Side-chain changes in a minibinder for a CENP-V/GFA domain protein

A methionine sits in a loop near the C-terminal end of our target sequence, with nonpolar binder side chains gathered around it. The target is a CENP-V/GFA domain-containing protein from Bdelloidea, and its partner is a 71-residue minibinder. Nobody has measured binding here; every structure and outcome is a computed prediction.

Target sequence: MDFIVGKCLCEQISISITKEAYGATDRTYVCHCKNCRQCGGSLSAVAVIVPISAIQITGEPKMYQDGETDSGTVIQRAFCSNCGSQLYTTSPTMPGVKIIKLGLFDDIPKPSMELYCKERPSWEKPIDGTKQFHAMPTRQS

Starting binder: GVEEEVDRLSRAQQRYILNYEFAQMLGIPVPPEDFPDDDDPEDEQWLIDLMAQFYPYFPPLTQVALERLRQ

Backbone model:
């Protein structure tokens, strides 16, 4: 089984994803929401949705418990405590899936969708060929 | 049970369950106003198809809602 490997900045944490799961471009996305920008310190998050069966992690990610959603569900955000690199997101309601940050990897596939496009800075252009959502993937005002 | 609970919901309420679970999966805190009632069948079908790939990982309420929306 072949893997693609991403590492945090200090290389203490490695994330390996099967090539099949990594190449599934219909599961890659950009999100422009404020939380994604704050979490990564950037203009968006670029990530892939991956079943845990396709993932191997070495090293010890630290978890930030991001609470106080409208539902009360606490989102877990993994990062490297040594270098600060953002690694992945999990939800306790879906323990079989991780949202892996693509910035950890060298060959980054083109995302299939952009979420929260209403929060994209006015000077930034949409990515050609993506499905564009105002917020979540439902009709928006 | 769960099936009866979902069957009492409108299609719009079943879509809300899916959208809510998708936002939770991605770690996006979505305010209620960002879950509009969406009448675009293409966007609804796209969401259904995407989430179906992760069906075994959803809680029962969401699984049933997804099943009903696919019918």
């Amino acid at each position: 089984m072949d893997f693609i490997v991403g590492k945090c900045l200090c290389e203490q944490i490695s994330i390996s994803i099967t090539k099949e799961a990594y190449g599934a471009t219909d599961r890659t996305y950009v999100c422009h929401c404020k939380n994604c920008r704050q979490c990564g310190g950037s203009l968006s998050a670029v990530a892939v949705i991956v079943p845990i069966s396709a993932i191997q992690i070495t090293g010890e990610p630290k978890m930030y418990q991001d609470g106080e959603t409208d539902s009360g569900t606490v989102i877990q955000r993994a990062f490297c405590s040594n270098c600060g690199s953002q690694l992945y997101t999990t939800s306790p309601t879906m323990p079989g899936v991780k949202i892996i940050k693509l910035g950890l990897f060298d060959d980054i596939p083109k995302p299939s969708m952009e979420l929260y496009c209403k929060e994209r800075p006015s000077w930034e252009k949409p990515i050609d060929g993506t499905k564009q959502f105002h917020a979540m993937p439902t009709r928006q005002s | 049970g769960v099936e009866e609970e979902v069957d009492r919901l409108s299609r719009a309420q079943q879509r809300y369950i899916l959208n809510y679970e998708f936002a939770q999966m991605l770690g996006i805190p979505v305010p209620p106003e960002d879950f509009p009632d969406d009448d675009d069948p293409e966007d609804e079908q796209w969401l259904i198809d995407l989430m179906a790939q992760f069906y075994p990982y959803f809680p029962p309420l969401t699984q049933v809602a997804l099943e009903r929306l696919r019918q």

Each mutant makes one change to the incumbent, the best binder so far, and is judged against it. The starting binder is our first incumbent.

1. Binder Asp38, in a loop, only grazes target Thr138 and Arg139. What does D38E do to affinity? Prediction: nothing meaningful; it holds steady. The longer glutamate forms a salt bridge with target Arg139, but perhaps the pairing gains little over leaving both charges in water. The incumbent stays.

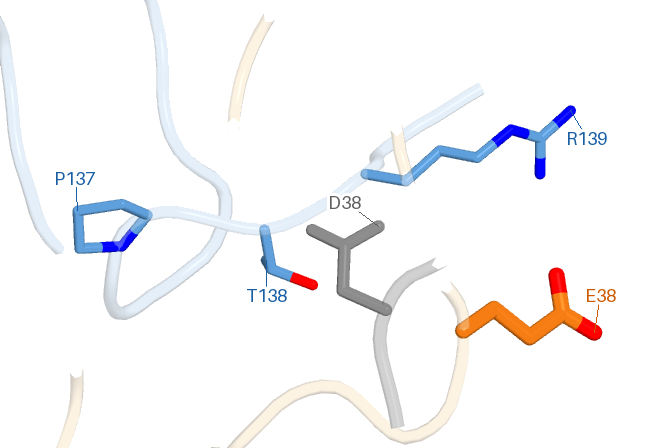
D38E, with the old side chain gray, the new one orange, and target Pro137, Thr138 and Arg139 blue. Dashes in these pictures mark polar contacts in a single prediction; some don't hold up in repeat predictions, and the text doesn't count them.

2. Binder Asp34, also in the loop, hydrogen-bonds to target Tyr116, rests against it and Ala135, and pairs with Lys118. Would D34E disrupt binding? Prediction: no, binding looks undisturbed. Glu34 keeps no lasting contact, but binder Pro29 and Pro31 gain packing, which may compensate. We keep aspartate.

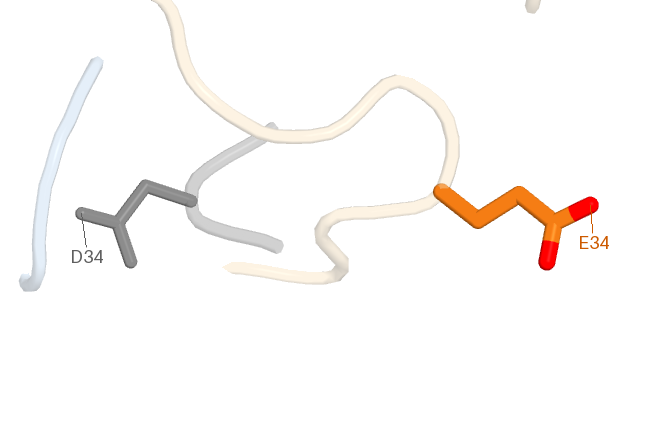
D34E, with the old binder overlaid on the new pose and no target residue near enough to draw.

3. Binder Gln24, on helix 2, hydrogen-bonds to target Thr73. Is Q24H an upgrade? Prediction: no, more of a sidegrade. Histidine leans against that threonine instead of bonding to it, apparently an even trade, and the incumbent stands.

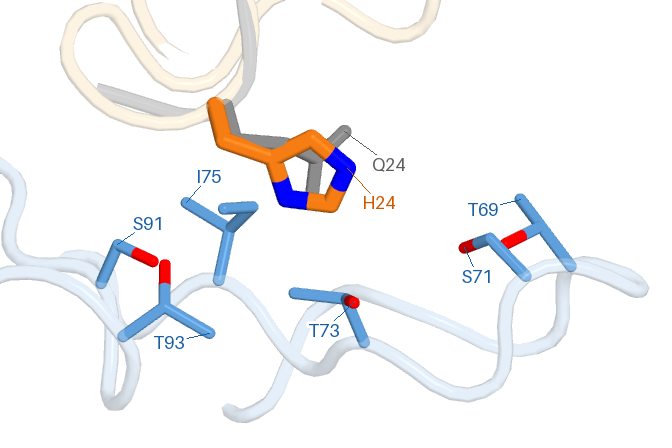
Q24H among target Ser71, Thr73, Ile75 and Thr93.

4. Binder Tyr57, on helix 3, covers target Pro51, Gly96 and Val97. Is Y57V harmful or helpful to the complex? Prediction: neither; roughly neutral. Valine gives up Pro51 but still meets the other two, suggesting that a small nonpolar group does much of the ring's job. Tyrosine stays.

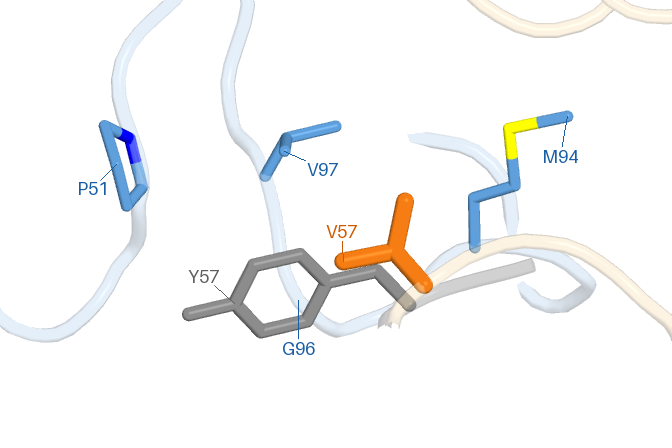
Y57V beside target Pro51, Met94, Gly96 and Val97.

5. Binder Trp46, on helix 3, lies against target Met113, Lys131, Phe133 and Pro137. What does W46Y do to affinity? Prediction: it stays about level. Tyrosine adds a hydrogen bond to target Ser112 and loses touch with Pro137, so gain and loss may cancel. The incumbent is unchanged.

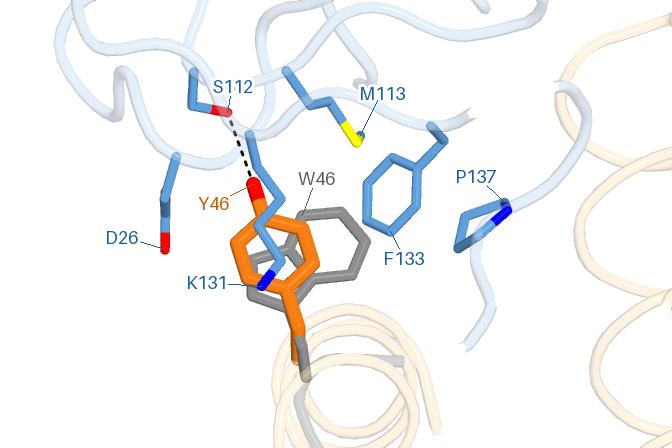
W46Y with target Ser112, Met113, Lys131, Phe133 and Pro137.

6. Return to binder Asp34 and its target partners Tyr116, Ala135 and Lys118. Would D34T, which removes the charge, disrupt binding? Prediction: no, binding seems unaffected. Threonine finds no steady partner, while binder Pro29 again settles against target Cys33 and Tyr116. The aspartate's contacts look dispensable, but the change earns no place.

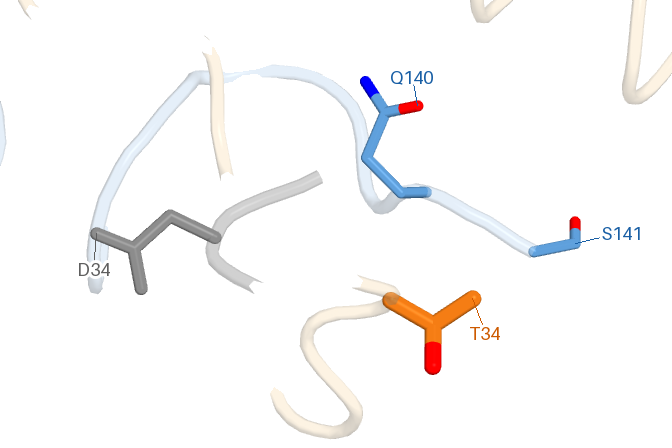
D34T near target Gln140 and Ser141, with the old binder overlaid on the new pose.

7. Binder Gln53, on helix 3, hydrogen-bonds to target Asp26 and Arg27 and lies along the arginine. Is Q53V an upgrade? Prediction: no, a sidegrade. Valine retains only the packing, so those hydrogen bonds probably offer little beyond what water would supply. We keep glutamine.

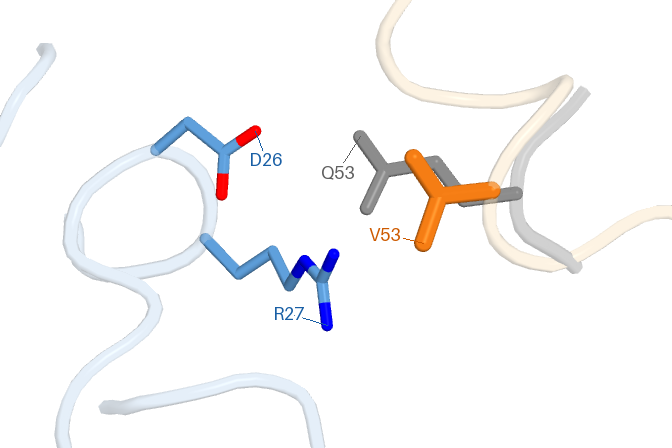
Q53V beside target Asp26 and Arg27.

8. Binder Asn19, on helix 2, rests against target Thr138. Is N19E harmful or helpful to the complex? Prediction: helpful. Glutamate hydrogen-bonds to Thr138 and lies against target Arg139, forming a salt bridge, while binder Arg15 also comes to touch Thr138. Added reach and negative charge likely suit this neighboring hydroxyl and positive side chain. This mutant becomes the incumbent.

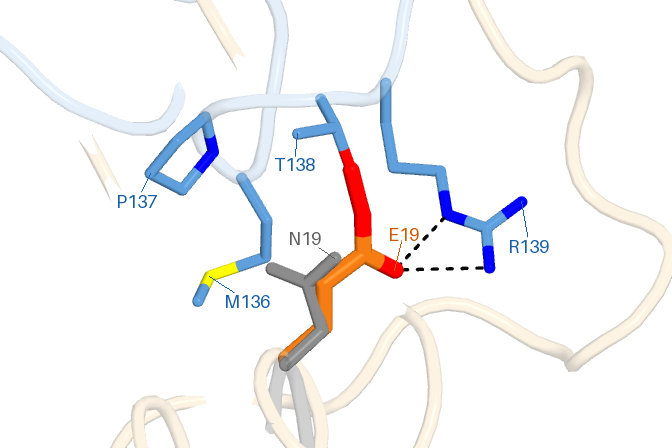
N19E with target Met136, Pro137, Thr138 and Arg139.

9. In the incumbent's loop, Pro31 sits against target Met136 and Arg139. What does P31V do to affinity? Prediction: lowers it. Valine holds neither contact, and the salt bridge from binder Glu19 to target Arg139 disappears too. Proline's ring restricts the backbone, so it may shape the loop as well as supply packing. Proline stays.

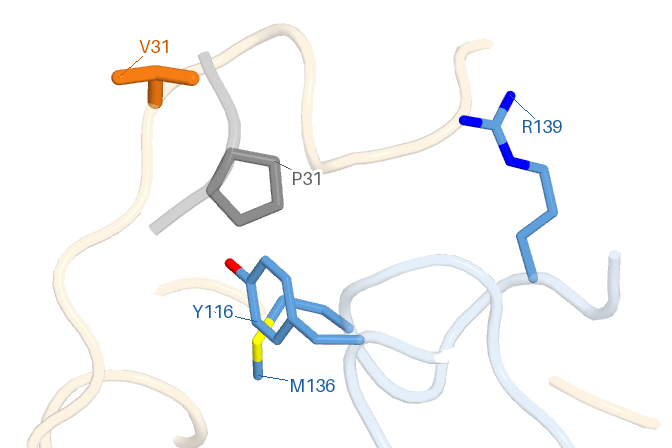
P31V near target Tyr116, Met136 and Arg139.

10. Binder Asp39, in the loop, has no consistent contact with the target. Would D39V disrupt binding? Prediction: no, it enhances binding. Valine meets target Thr138, while binder Asp34 and Pro36 engage target Arg139. A small nonpolar group plausibly suits the threonine's methyl group, though the loop's rearranged contacts may contribute. D39V joins N19E in the incumbent.

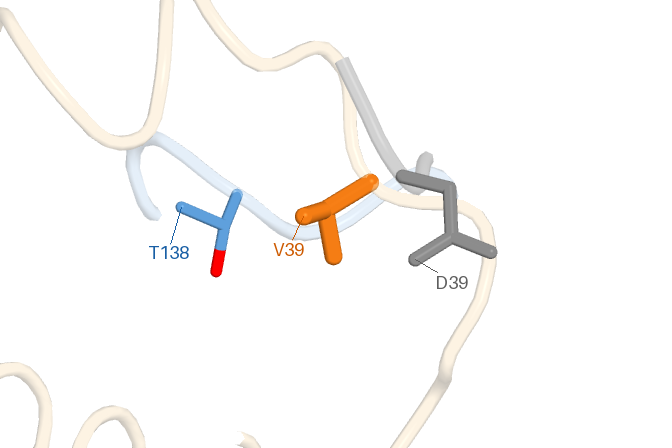
D39V beside target Thr138.

11. Binder Gln24 now hydrogen-bonds to target Ser71 and Thr73 and touches the latter. Is Q24Y an upgrade? Prediction: no, a sideways move. Tyrosine bonds to the backbone of target Thr73 and Val74 and spreads over them, Ile75 and Ser91. Binder Ala23, Leu26 and Ile28 each lose some packing, however, which may offset the gain. Glutamine remains.

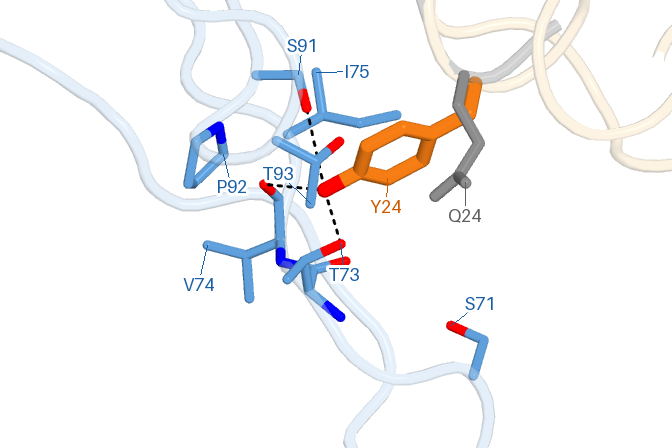
Q24Y with target Ser71, Thr73, Val74, Ile75 and Ser91.

12. Binder Trp46 now contacts target Ser112, Lys131 and Phe133. In this setting, is W46Y harmful or helpful? Prediction: helpful. Tyrosine hydrogen-bonds to target Ser112 and nestles against Met113, Lys131 and Phe133, just as in mutant 5. Why the different result? One possibility is that tryptophan, with N19E+D39V present, no longer reaches target Met113 or Pro137, so replacing it costs less. W46Y is carried forward.

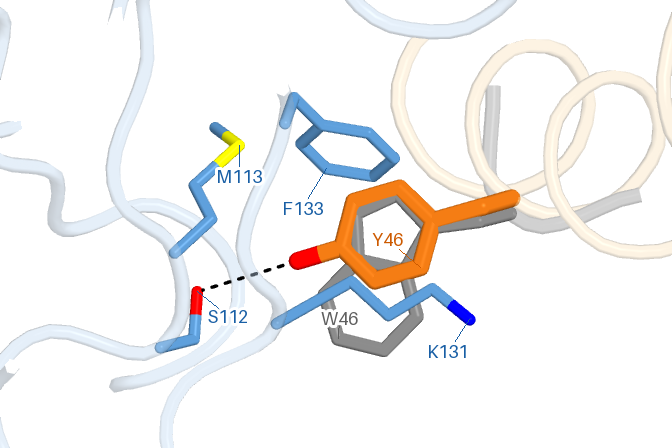
W46Y with target Ser112, Met113, Lys131 and Phe133.

13. Binder Phe22, on helix 2, presses against target Leu115, Met136 and Pro137. What does F22I do to affinity? Prediction: lowers it. Isoleucine merely brushes Met136, and binder Glu21 loses its hydrogen bond to target Thr93. Being nonpolar is apparently not enough; the patch seems to need the ring's breadth and reach. Phenylalanine stays.

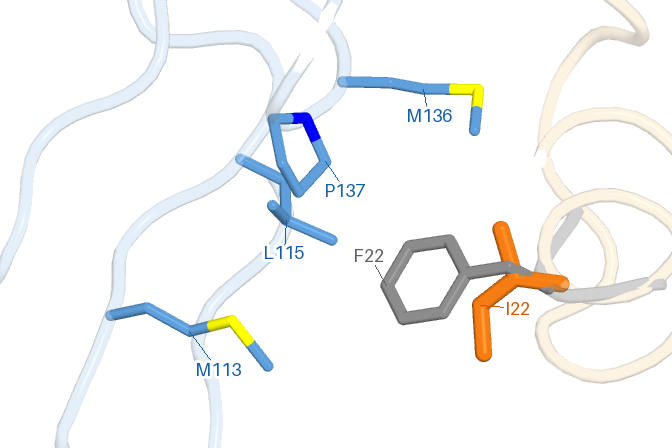
F22I facing target Met113, Leu115, Met136 and Pro137.

14. Binder Ile28, in the loop, touches target Cys33. Would I28M disrupt binding? Prediction: no, binding looks much the same. Methionine keeps that contact and extends to target Cys31, Leu115, Tyr116 and Met136. The contacts do not explain why this wider footprint brings no benefit. We keep isoleucine.

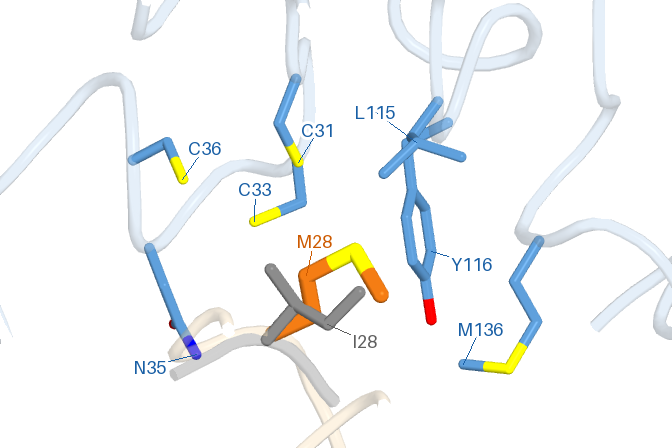
I28M among target Cys31, Cys33, Leu115, Tyr116 and Met136.

15. Binder Phe54, on helix 3, leans on target Arg27 and Ile49. Is F54L an upgrade? Prediction: yes, an upgrade. Leucine keeps both partners, while binder Leu50 gains contact with target Arg27, and binder Tyr46 with target Pro137. The smaller side chain may let the helix seat more snugly. F54L enters the incumbent.

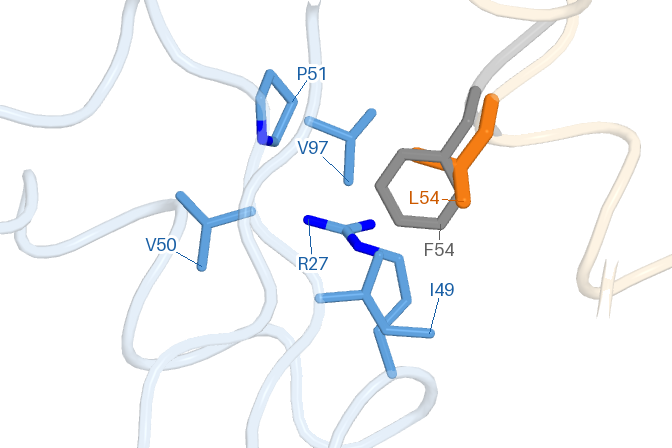
F54L beside target Arg27, Ile49, Pro51 and Val97.

16. Binder Leu26, on helix 2, fits against target Tyr29 and Ile49. Is L26F harmful or helpful to the complex? Prediction: harmful. The ring additionally reaches target Met113 and Leu115, but binder Gly27, Pro29 and Tyr46 lose their hydrogen bonds to target Arg77, Tyr116 and Ser112, respectively. Extra bulk probably nudges these groups out of alignment. Leucine stays.

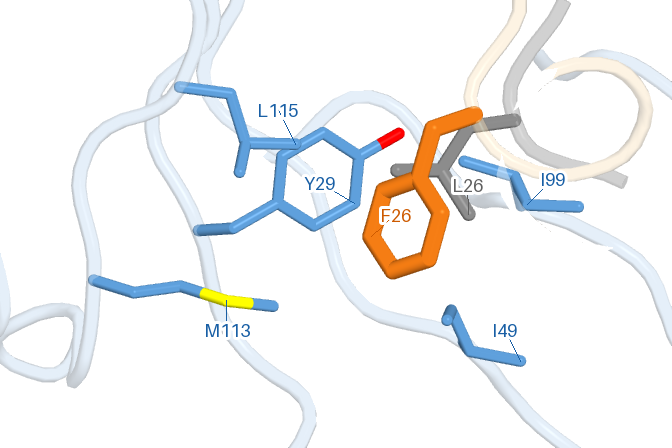
L26F with target Tyr29, Ile49, Ile99, Met113 and Leu115.

17. Binder Arg15, on helix 2, lies against target Thr138. What does R15T do to affinity? Prediction: lowers it. The shorter side chain scarcely reaches Thr138, and although binder Glu19 gains contact there, binder Asp43 and Tyr46 lose packing along the same target loop. Arginine's length may help hold that loop in place. The incumbent stands.

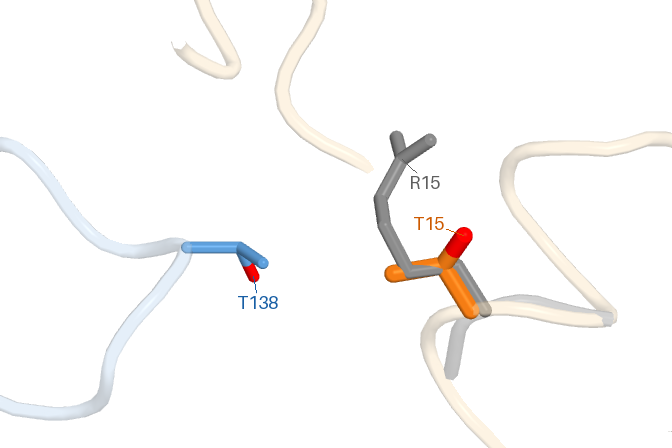
R15T beside target Thr138.

18. Binder Leu47, on helix 3, meets target Pro137 and Thr138. Would L47F disrupt binding? Prediction: no, binding looks undisturbed. Phenylalanine has the same partners, while binder Phe22, Asp43 and Tyr46 lose some contact with them. The ring may simply take over surface its neighbors already cover, and we keep leucine.

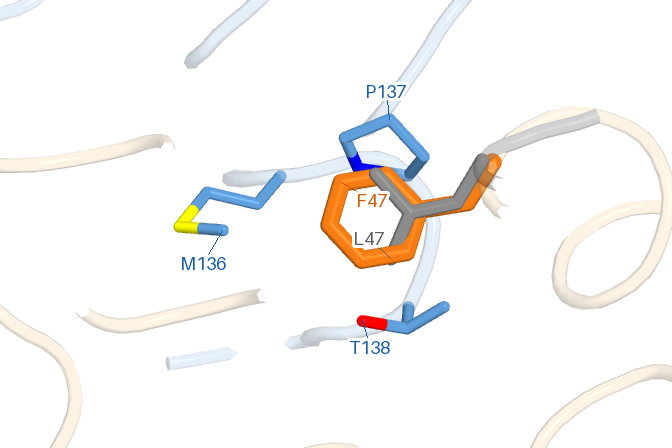
L47F with target Met136, Pro137 and Thr138.

19. Binder Asp34 now forms a salt bridge with target Arg139. Is D34E an upgrade in this setting? Prediction: no, more of a sidegrade. A backbone hydrogen bond to that arginine replaces the salt bridge. As before, the side chain at this loop position seems to matter little, and the incumbent stays.

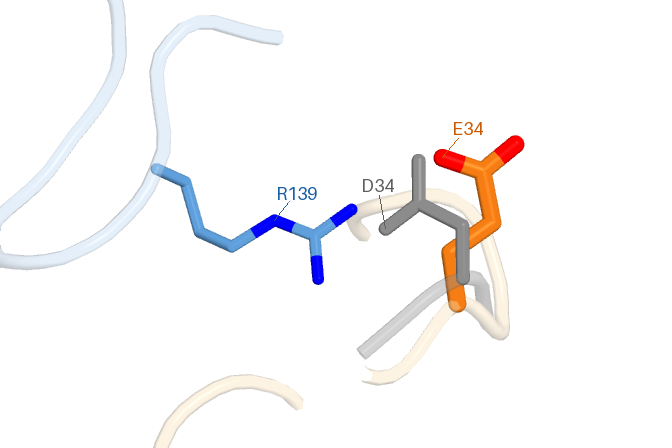
D34E beside target Arg139.

The best design of the series is N19E+D39V+W46Y+F54L. It is predicted to be far better than the starting binder, and its interface is modelled with confidence.

Final binder: GVEEEVDRLSRAQQRYILEYEFAQMLGIPVPPEDFPDDVDPEDEQYLIDLMAQLYPYFPPLTQVALERLRQ

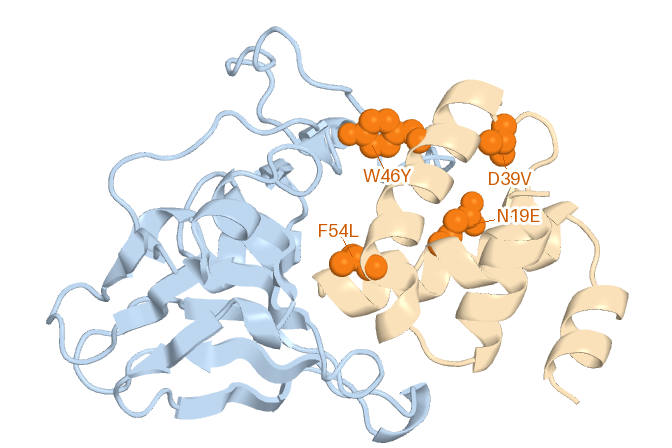
The whole final complex, with the target pale blue, the binder pale orange, and side chains that differ from the start as orange spheres.

So what does this target want? The predictions favor a close hold on its loop from Met136 to Arg139. On the binder, that means an aromatic ring at 22 over the nonpolar patch, glutamate at 19 for target Thr138 and Arg139, a long arginine at 15, proline at 31 and a small nonpolar valine at 39. With Glu19 and Val39 in place, they also favor tyrosine at binder position 46, which combines ring packing with a hydrogen bond to target Ser112. Around target Ile49, leucine is preferred to phenylalanine at both binder positions 26 and 54.

The predictions argue against shortening binder Arg15 to threonine, trading the rings of Phe22 or Pro31 for branched side chains, or enlarging Leu26. Binder positions 24, 28, 34, 38, 47, 53 and 57 tolerate the changes tried without gaining from them. An extra salt bridge or a wider footprint does not by itself raise predicted affinity, so judge each side chain together with what its neighbors gain and lose.